Scientist: The target is the IrrE N-terminal-like domain-containing protein.

Target sequence: MGYYTTAEIVKIVNKLIDRCGTRDPYKVAKELGINVIYRNFDKQRGAYKVILKNRFVFLKNGMHPVVEQIVLWHEIGHDILHRQEAVAVGGFKEFNIFDMRENRMEYEANIFASQASLPDDTILEYIENGYDIQQIARAMCSDINLIALKVDTLIAQGYQLRKQEHQNDFLKYSKKI

Starting minibinder: NMTEKEKLALGDIMFDVFELIEKGDDSGFEVPIKVIKKFPKYKDELIEAVKNSDNPNAKEFIKKVIKKLNQ

A model of the two together, with the target as the first chain:
């Protein structure tokens, strides 16, 4: 099983966005031929499965629209990066997509979602204007965990950025969005 | 080839089948039989998809379903 580097995922996402002409995950899923099904999950937020060569994303009914879009991007990430693994293990289930303990594929799907939903120039402009990750997440209607991943990715690419001092504190409040 | 409506029905019902397998729930055998009856020309492919899942309950579950289907 091969892993993707962050740089590889960024290139894959940028090519996908250029091809589709949009960062709207519902339009991208349609373009890719992914079947989206809503279910009345209790604790589960999403799932990705391949059944008879058809690719399915299952989403919990009633999620906040911001959360739903992030979960959908995460599942699209699995379709692009991990389809063969999903076939082998019978799919992926998502309860908290940011619980990435000892799960490289979940980390890769989150890097995918971060790059797809958060344009580089937009994030860099907020940072240049003195925004912290909480302020950016609010301004962009996104999740602070995704912003934190995006900032770390930009730092790894050589941008001279400060680490966000409230990253751990915001993780305690990310469910309030 | 399957229509859009058939794909959505397949995905929805098969999600329930895989949940039953994961739980080892024998009381829900009517669900997989319903799937096979709704998609009869995909019967062998559906059986193989269940058998090839990584769940340890899958092979025994599908054997019971086939036995009941043949009754």
């Amino acid at each position: 099983m091969g892993y993707y580097t962050t740089a590889e995922i960024v290139k894959i996402v940028n090519k996908l966005i250029d091809r589709c002409g949009t960062r709207d995950p519902y339009k991208v899923a349609k373009e890719l031929g992914i079947n989206v099904i809503y279910r009345n999950f209790d604790k589960q937020r999403g799932a990705y499965k391949v059944i008879l060569k058809n690719r399915f994303v299952f989403l919990k009914n009633g999620m906040h629209p911001v959360v739903e879009q992030i979960v959908l991007w995460h599942e699209i990430g699995h379709d692009i990066l991990h389809r063969q693994e999903a076939v082998a293990v019978g799919g992926f289930k998502e309860f908290n997509i940011f619980d990435m303990r000892e799960n490289r594929m979940e980390y890769e799907a989150n890097i995918f979602a971060s790059q797809a939903s958060l344009p580089d120039d937009t994030i860099l402009e907020y940072i240049e204007n003195g925004y912290d990750i909480q302020q950016i997440a609010r301004a962009m209607c996104s999740d602070i965990n995704l912003i934190a991943l995006k900032v770390d990715t930009l730092i790894a690419q050589g941008y001279q950025l400060r680490k966000q001092e409230h990253q751990n504190d915001f993780l305690k409040y990310s469910k309030k969005i | 080839n399957m229509t859009e409506k058939e794909k959505l029905a397949l995905g929805d019902i098969m999600f329930d089948v895989f949940e039953l397998i994961e739980k080892g729930d024998d009381s829900g055998f009517e669900v997989p039989i319903k799937v096979i009856k709704k998609f009869p020309k995909y019967k062998d492919e559906l059986i193989e998809a269940v058998k090839n899942s990584d769940n340890p309950n899958a092979k025994e579950f599908i054997k019971k379903v086939i036995k009941k289907l043949n009754q």

Colleague: Every structure and effect on binding here is computed, a plausible estimate rather than a measurement.

Scientist: What does the binder edit D16W do?

Colleague: D16, on the binder's first helix, forms a salt bridge with target R39. The edit is computed to be strongly unfavorable. Tryptophan only grazes R39, probably a poor substitute for pairing opposite charges.

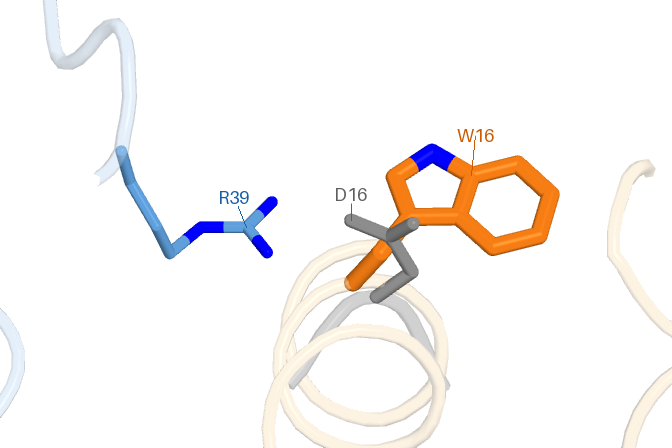
D16W beside target R39, with the old side chain gray, the new one orange and target residues blue. In every panel, a dashed line is a polar contact in that particular model; only those that persist from model to model count as bonds in the text.

Scientist: What about M2L+F18L?

Colleague: Binder M2, in a loop, brushes target N54, while F18 rests on target I51. This candidate is computed to be unfavorable. Both leucines keep those partners, so the contacts explain little, and neither edit can be singled out.

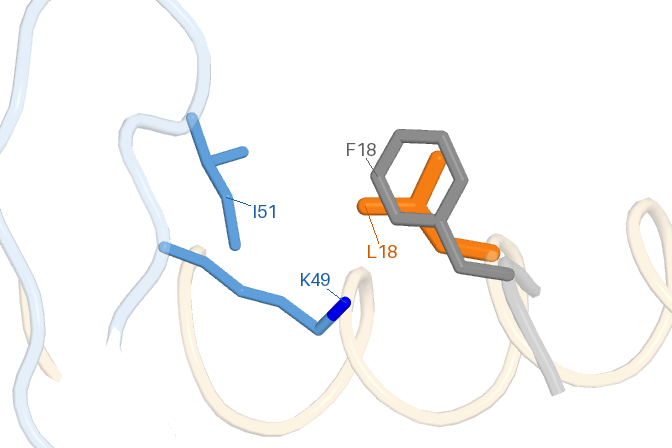
F18L with target K49 and I51.

Scientist: And L10W+D16Y?

Colleague: Binder L10 lies against target I51 and L52, and D16 pairs with target R39. Together the edits are computed to be strongly unfavorable. No reliable binding arrangement emerges. Crowding, the missing charge or both could be responsible.

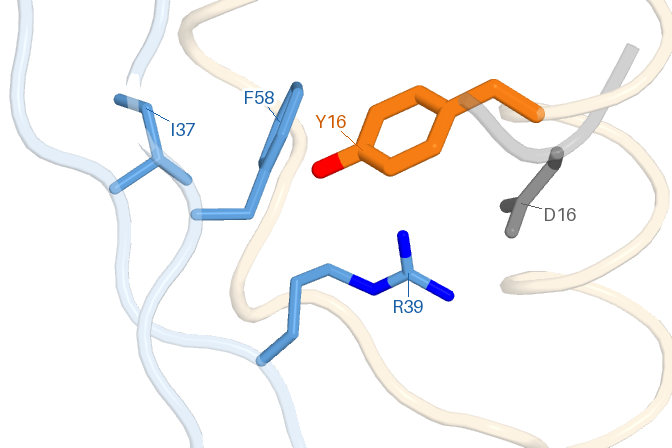
D16Y with target I37, R39 and F58.

Scientist: How does D12L fare?

Colleague: Binder D12 holds target R39 through a salt bridge and a backbone hydrogen bond. Leucine is computed to be unfavorable. It meets target I37, and binder L10 gains target F56, but these nonpolar contacts apparently cannot replace the bonds to R39.

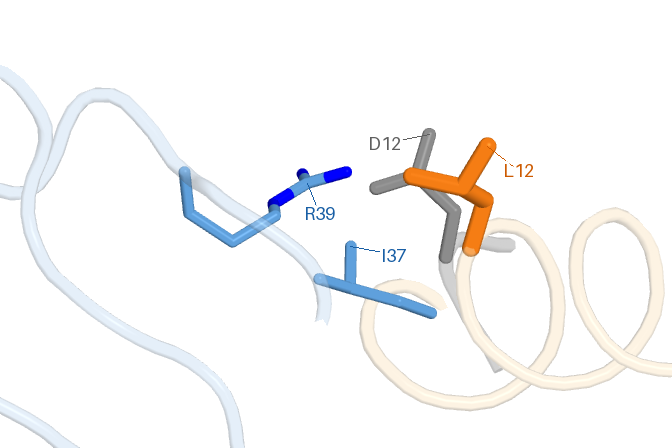
D12L with target I37 and R39.

Scientist: What happens with L8Y?

Colleague: Binder L8, also on the first helix, leans on target I37. The swap is computed to be unfavorable. Tyrosine keeps that contact and adds a hydrogen bond to the backbone of target Y38, so perhaps its ring fits less comfortably.

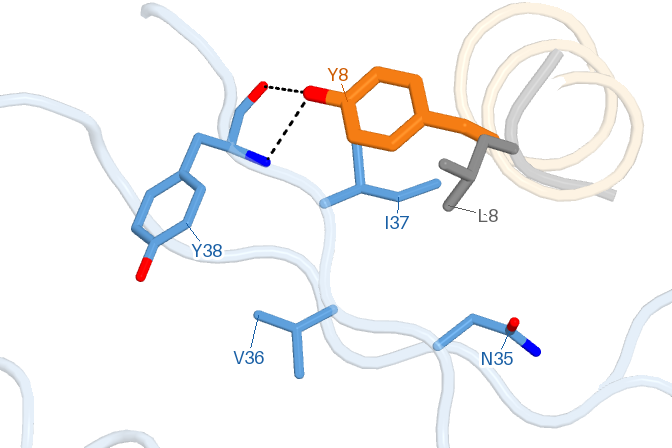
L8Y with target N35, V36, I37 and Y38.

Scientist: And L8M, replacing the same leucine against target I37?

Colleague: That is computed to be about neutral, and the parent keeps leucine. Methionine also touches I37, and its flexible, nonpolar chain probably does much the same job.

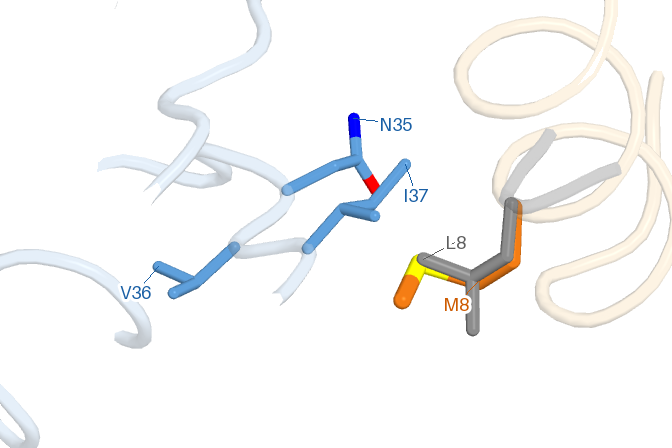
L8M with target N35, V36 and I37.

Scientist: What comes of G11S+F15A?

Colleague: Binder G11 lightly contacts target I37, I51, F56 and F58, while F15 nestles among target R39, F41, K49 and F58. The pair is computed to be strongly unfavorable, and the binder's placement becomes uncertain. Serine may crowd a close approach and alanine may leave a gap, but their effects cannot be separated.

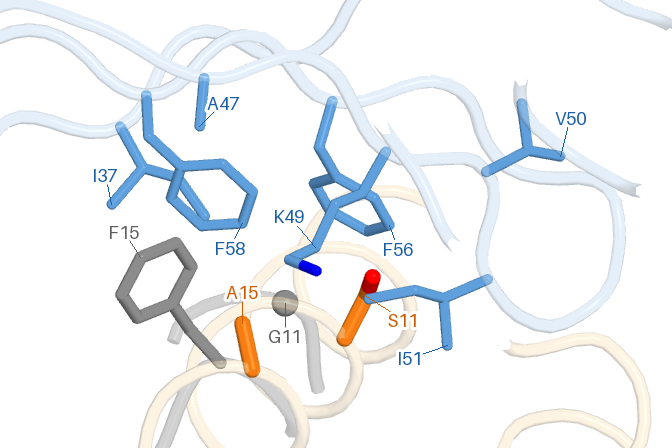
G11S+F15A laid onto the parent's pose, near target I37, K49, I51, F56 and F58.

Scientist: What about F18D?

Colleague: This replaces the binder's ring against target I51 and is computed to be unfavorable. Aspartate instead forms a salt bridge with target K49, which seemingly fails to repay the lost nonpolar contact. The earlier leucine candidate would also fit a preference for the ring.

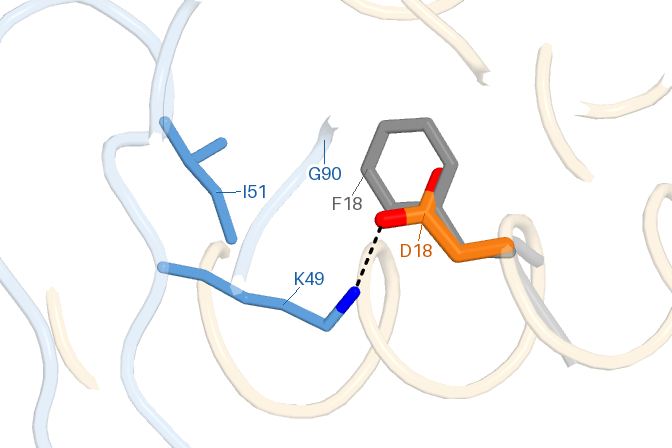
F18D with target K49, I51 and G90.

Scientist: How about L8W, back at the leucine touching target I37?

Colleague: Tryptophan is computed to be unfavorable. It still reaches I37, and binder F18 gains target K49, so the contacts give no clear cause. Alongside tyrosine and methionine, it suggests that position 8 prefers a nonaromatic side chain.

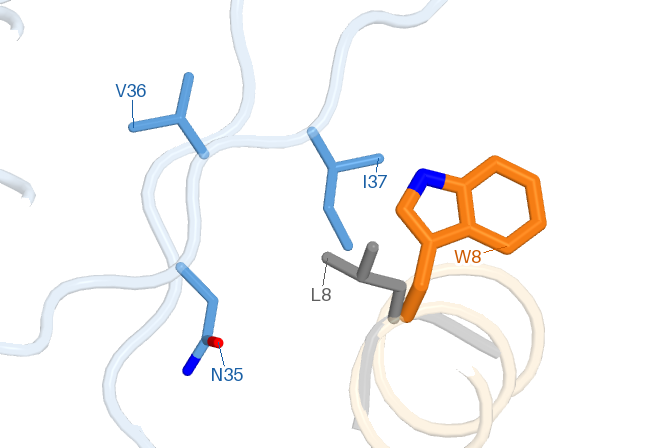
L8W with target N35, V36 and I37.

Scientist: And M14W?

Colleague: Binder M14 sits against target I51. This edit is computed to be strongly unfavorable. Tryptophan reaches target I51 and L52, but the binder shifts. Its E45 gains target K53, while L10 loses target I51 and L52, and E19 loses its salt bridge to target K93. The large ring probably pushes the first helix out of place.

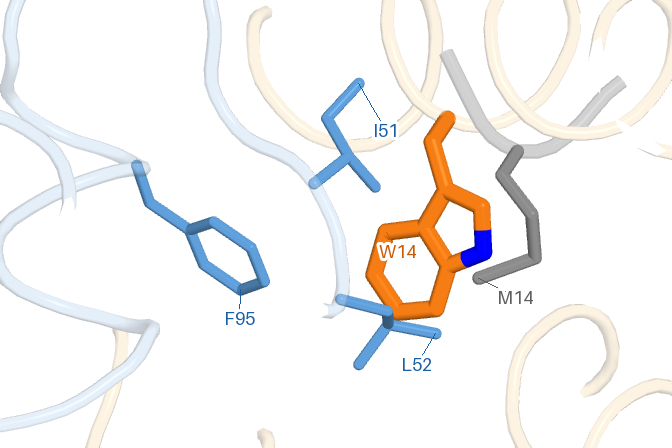
M14W with target I51, L52 and F95.

Scientist: What does A49Q do?

Colleague: Binder A49, on the third helix, has no lasting contact with the target. Glutamine is computed to be favorable, and this candidate becomes the parent. Q49 hydrogen-bonds to the backbone of target V50 and L52, and binder E45 meets target K53. The longer side chain likely lets its amide reach backbone groups that alanine leaves unpaired.

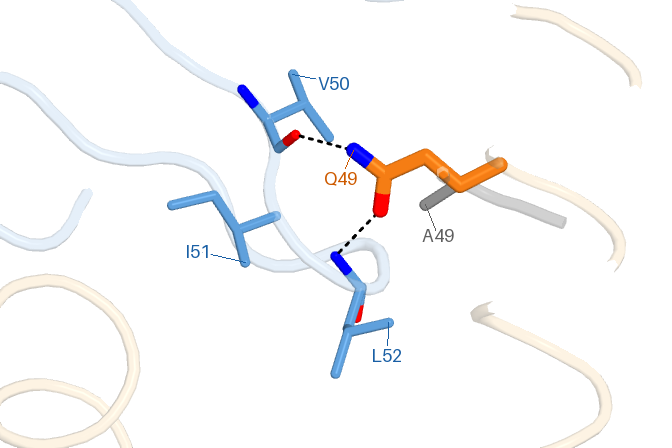
A49Q with target V50, I51 and L52, the old binder laid onto the new pose.

Scientist: What if Q49K replaces that backbone-bonded glutamine?

Colleague: Against the new parent, lysine is computed to be unfavorable, so glutamine stays. Lysine merely skims target V50, the binder moves, and its L46 loses target L52. An amide both donates and accepts hydrogen bonds, whereas lysine's side chain only donates, which may explain the difference.

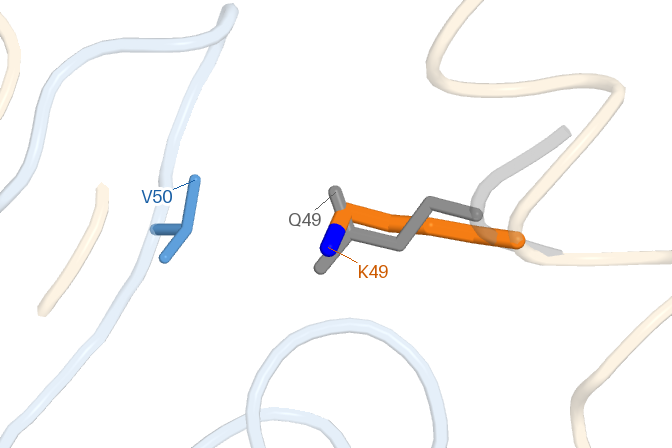
Q49K with target V50, the old binder laid onto the new pose.

Scientist: How does I13G fare?

Colleague: Binder I13 is on the first helix but makes no consistent target contact. The edit is computed to be favorable and joins A49Q in the parent. Glycine makes no such contact either and usually destabilizes helices, so the gain is unexplained.

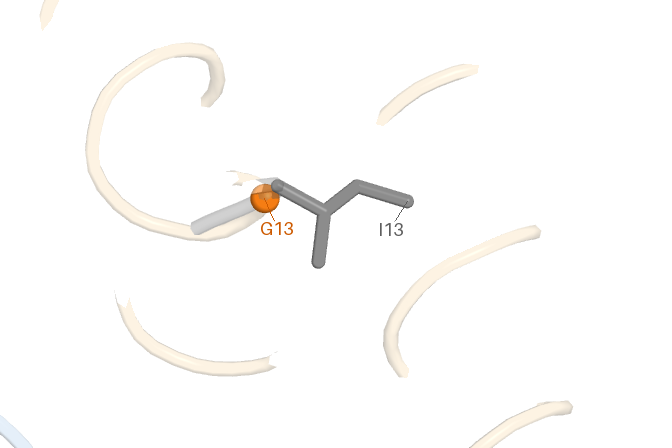
I13G, with no target residue close enough to draw.

Scientist: What about F15I+E19P?

Colleague: Binder F15 touches target R39, F41, K49 and F58, and E19 pairs with target K93. The combination is computed to be strongly unfavorable. Isoleucine retains only R39 and F58, and proline loses the salt bridge and may distort the helix. Either edit could contribute.

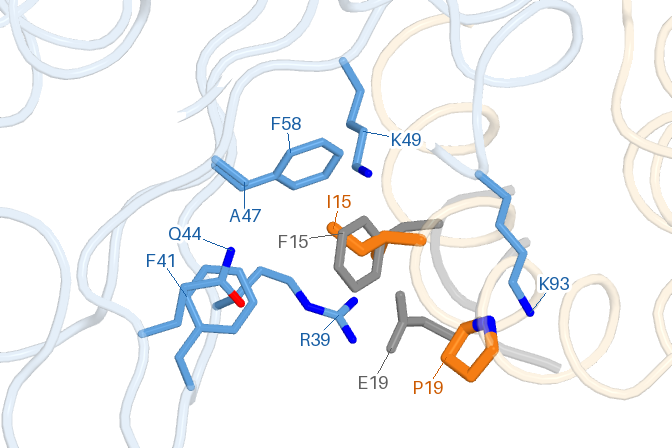
F15I+E19P with target R39, F41, K49, F58 and K93.

Scientist: And E19Y+D54M?

Colleague: Binder E19 has that bridge to target K93, while D54, in a binder loop, shares a backbone-to-backbone hydrogen bond with target A88. The candidate is computed to be roughly neutral and is not carried forward. Tyrosine finds no stable partner, and methionine rests on target V89. The bridge may be dispensable, or the edits may offset each other.

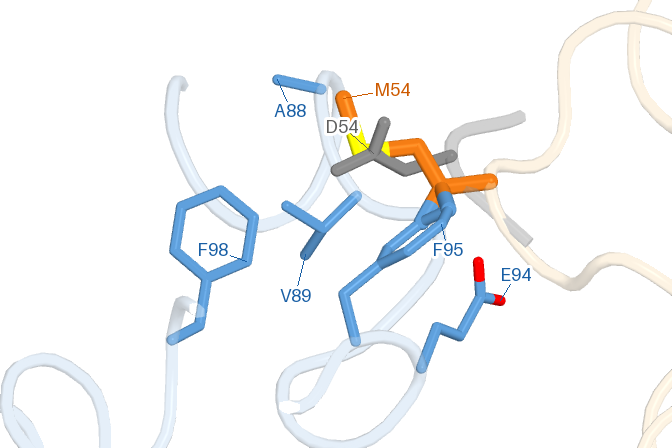
D54M with target A88, V89, E94, F95 and F98.

Scientist: What happens with F29I+P32L?

Colleague: Both positions lie on the binder's second helix, without persistent target contacts. The pair is computed to be favorable and enters the parent. Neither new residue engages the target. Replacing a proline might steady the helix, but the contacts offer no explanation, and neither edit is tested alone.

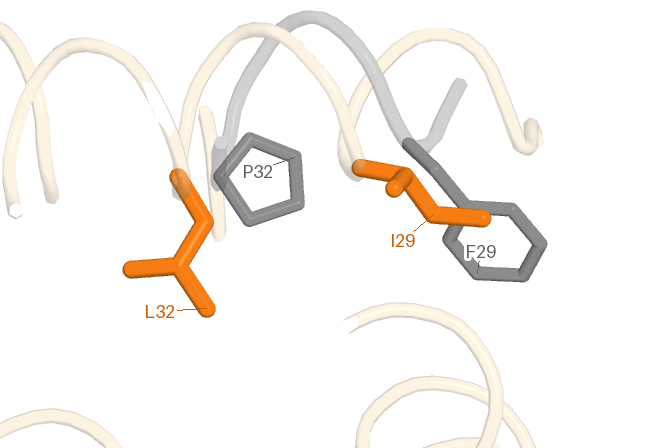
F29I+P32L, with no target residue close enough to draw.

Scientist: How about L10Y+M14F?

Colleague: Binder L10 touches target I51 and L52, and M14 shares I51. These edits are computed to be strongly unfavorable. The binder has no dependable placement, so new contacts cannot be assigned. As with M14W, aromatic bulk may be too much for this patch.

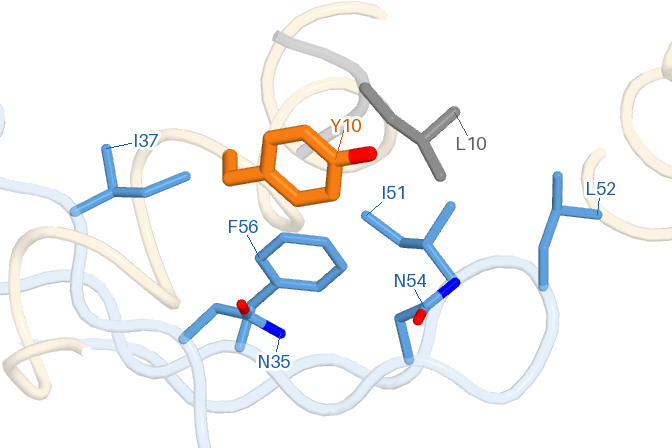
L10Y laid onto the parent's pose, near target I51, L52, N54 and F56.

Scientist: Which design comes out best overall?

Colleague: The parent carrying I13G+F29I+P32L+A49Q, which is computed to be far more favorable than the start.

Its sequence: NMTEKEKLALGDGMFDVFELIEKGDDSGIEVLIKVIKKFPKYKDELIEQVKNSDNPNAKEFIKKVIKKLNQ

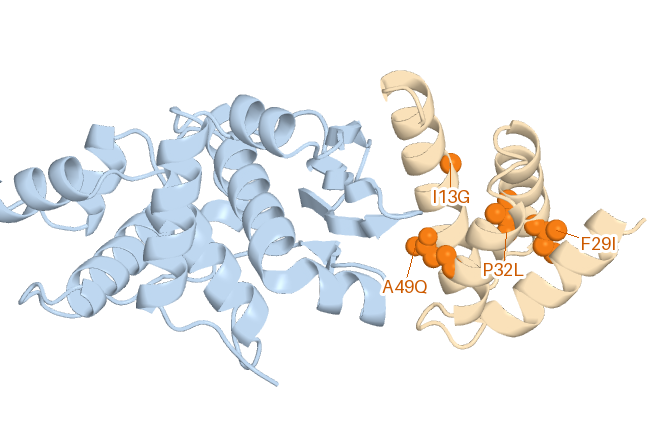
The final complex, with the target pale blue, the binder pale orange and side chains that differ from the start as orange spheres.

Scientist: So what does this target want from a binder?

Colleague: The predictions favor a first helix with medium-sized nonpolar side chains: leucine or methionine at position 8 against target I37, L10 against target I51 and L52, and M14 against I51. They favor acidic D12 and D16 around target R39. Keeping aromatic F15 among target R39, F41, K49 and F58, with tiny G11 nearby, also looks preferable, though that evidence comes from paired edits. Binder E19 and E22 pair with target K93, but E19 may be replaceable.

On the third helix, the predictions favor glutamine at position 49, bonding to the backbone of target V50 and L52, while binder Y42 and L46 flank L52. They also favor binder G13, and I29 together with L32, for reasons the contacts do not reveal. They argue against aromatic rings at binder positions 8 and 14, and probably 10, against aspartate at 18 or lysine at 49, and against trading either acid at target R39 for a nonpolar side chain.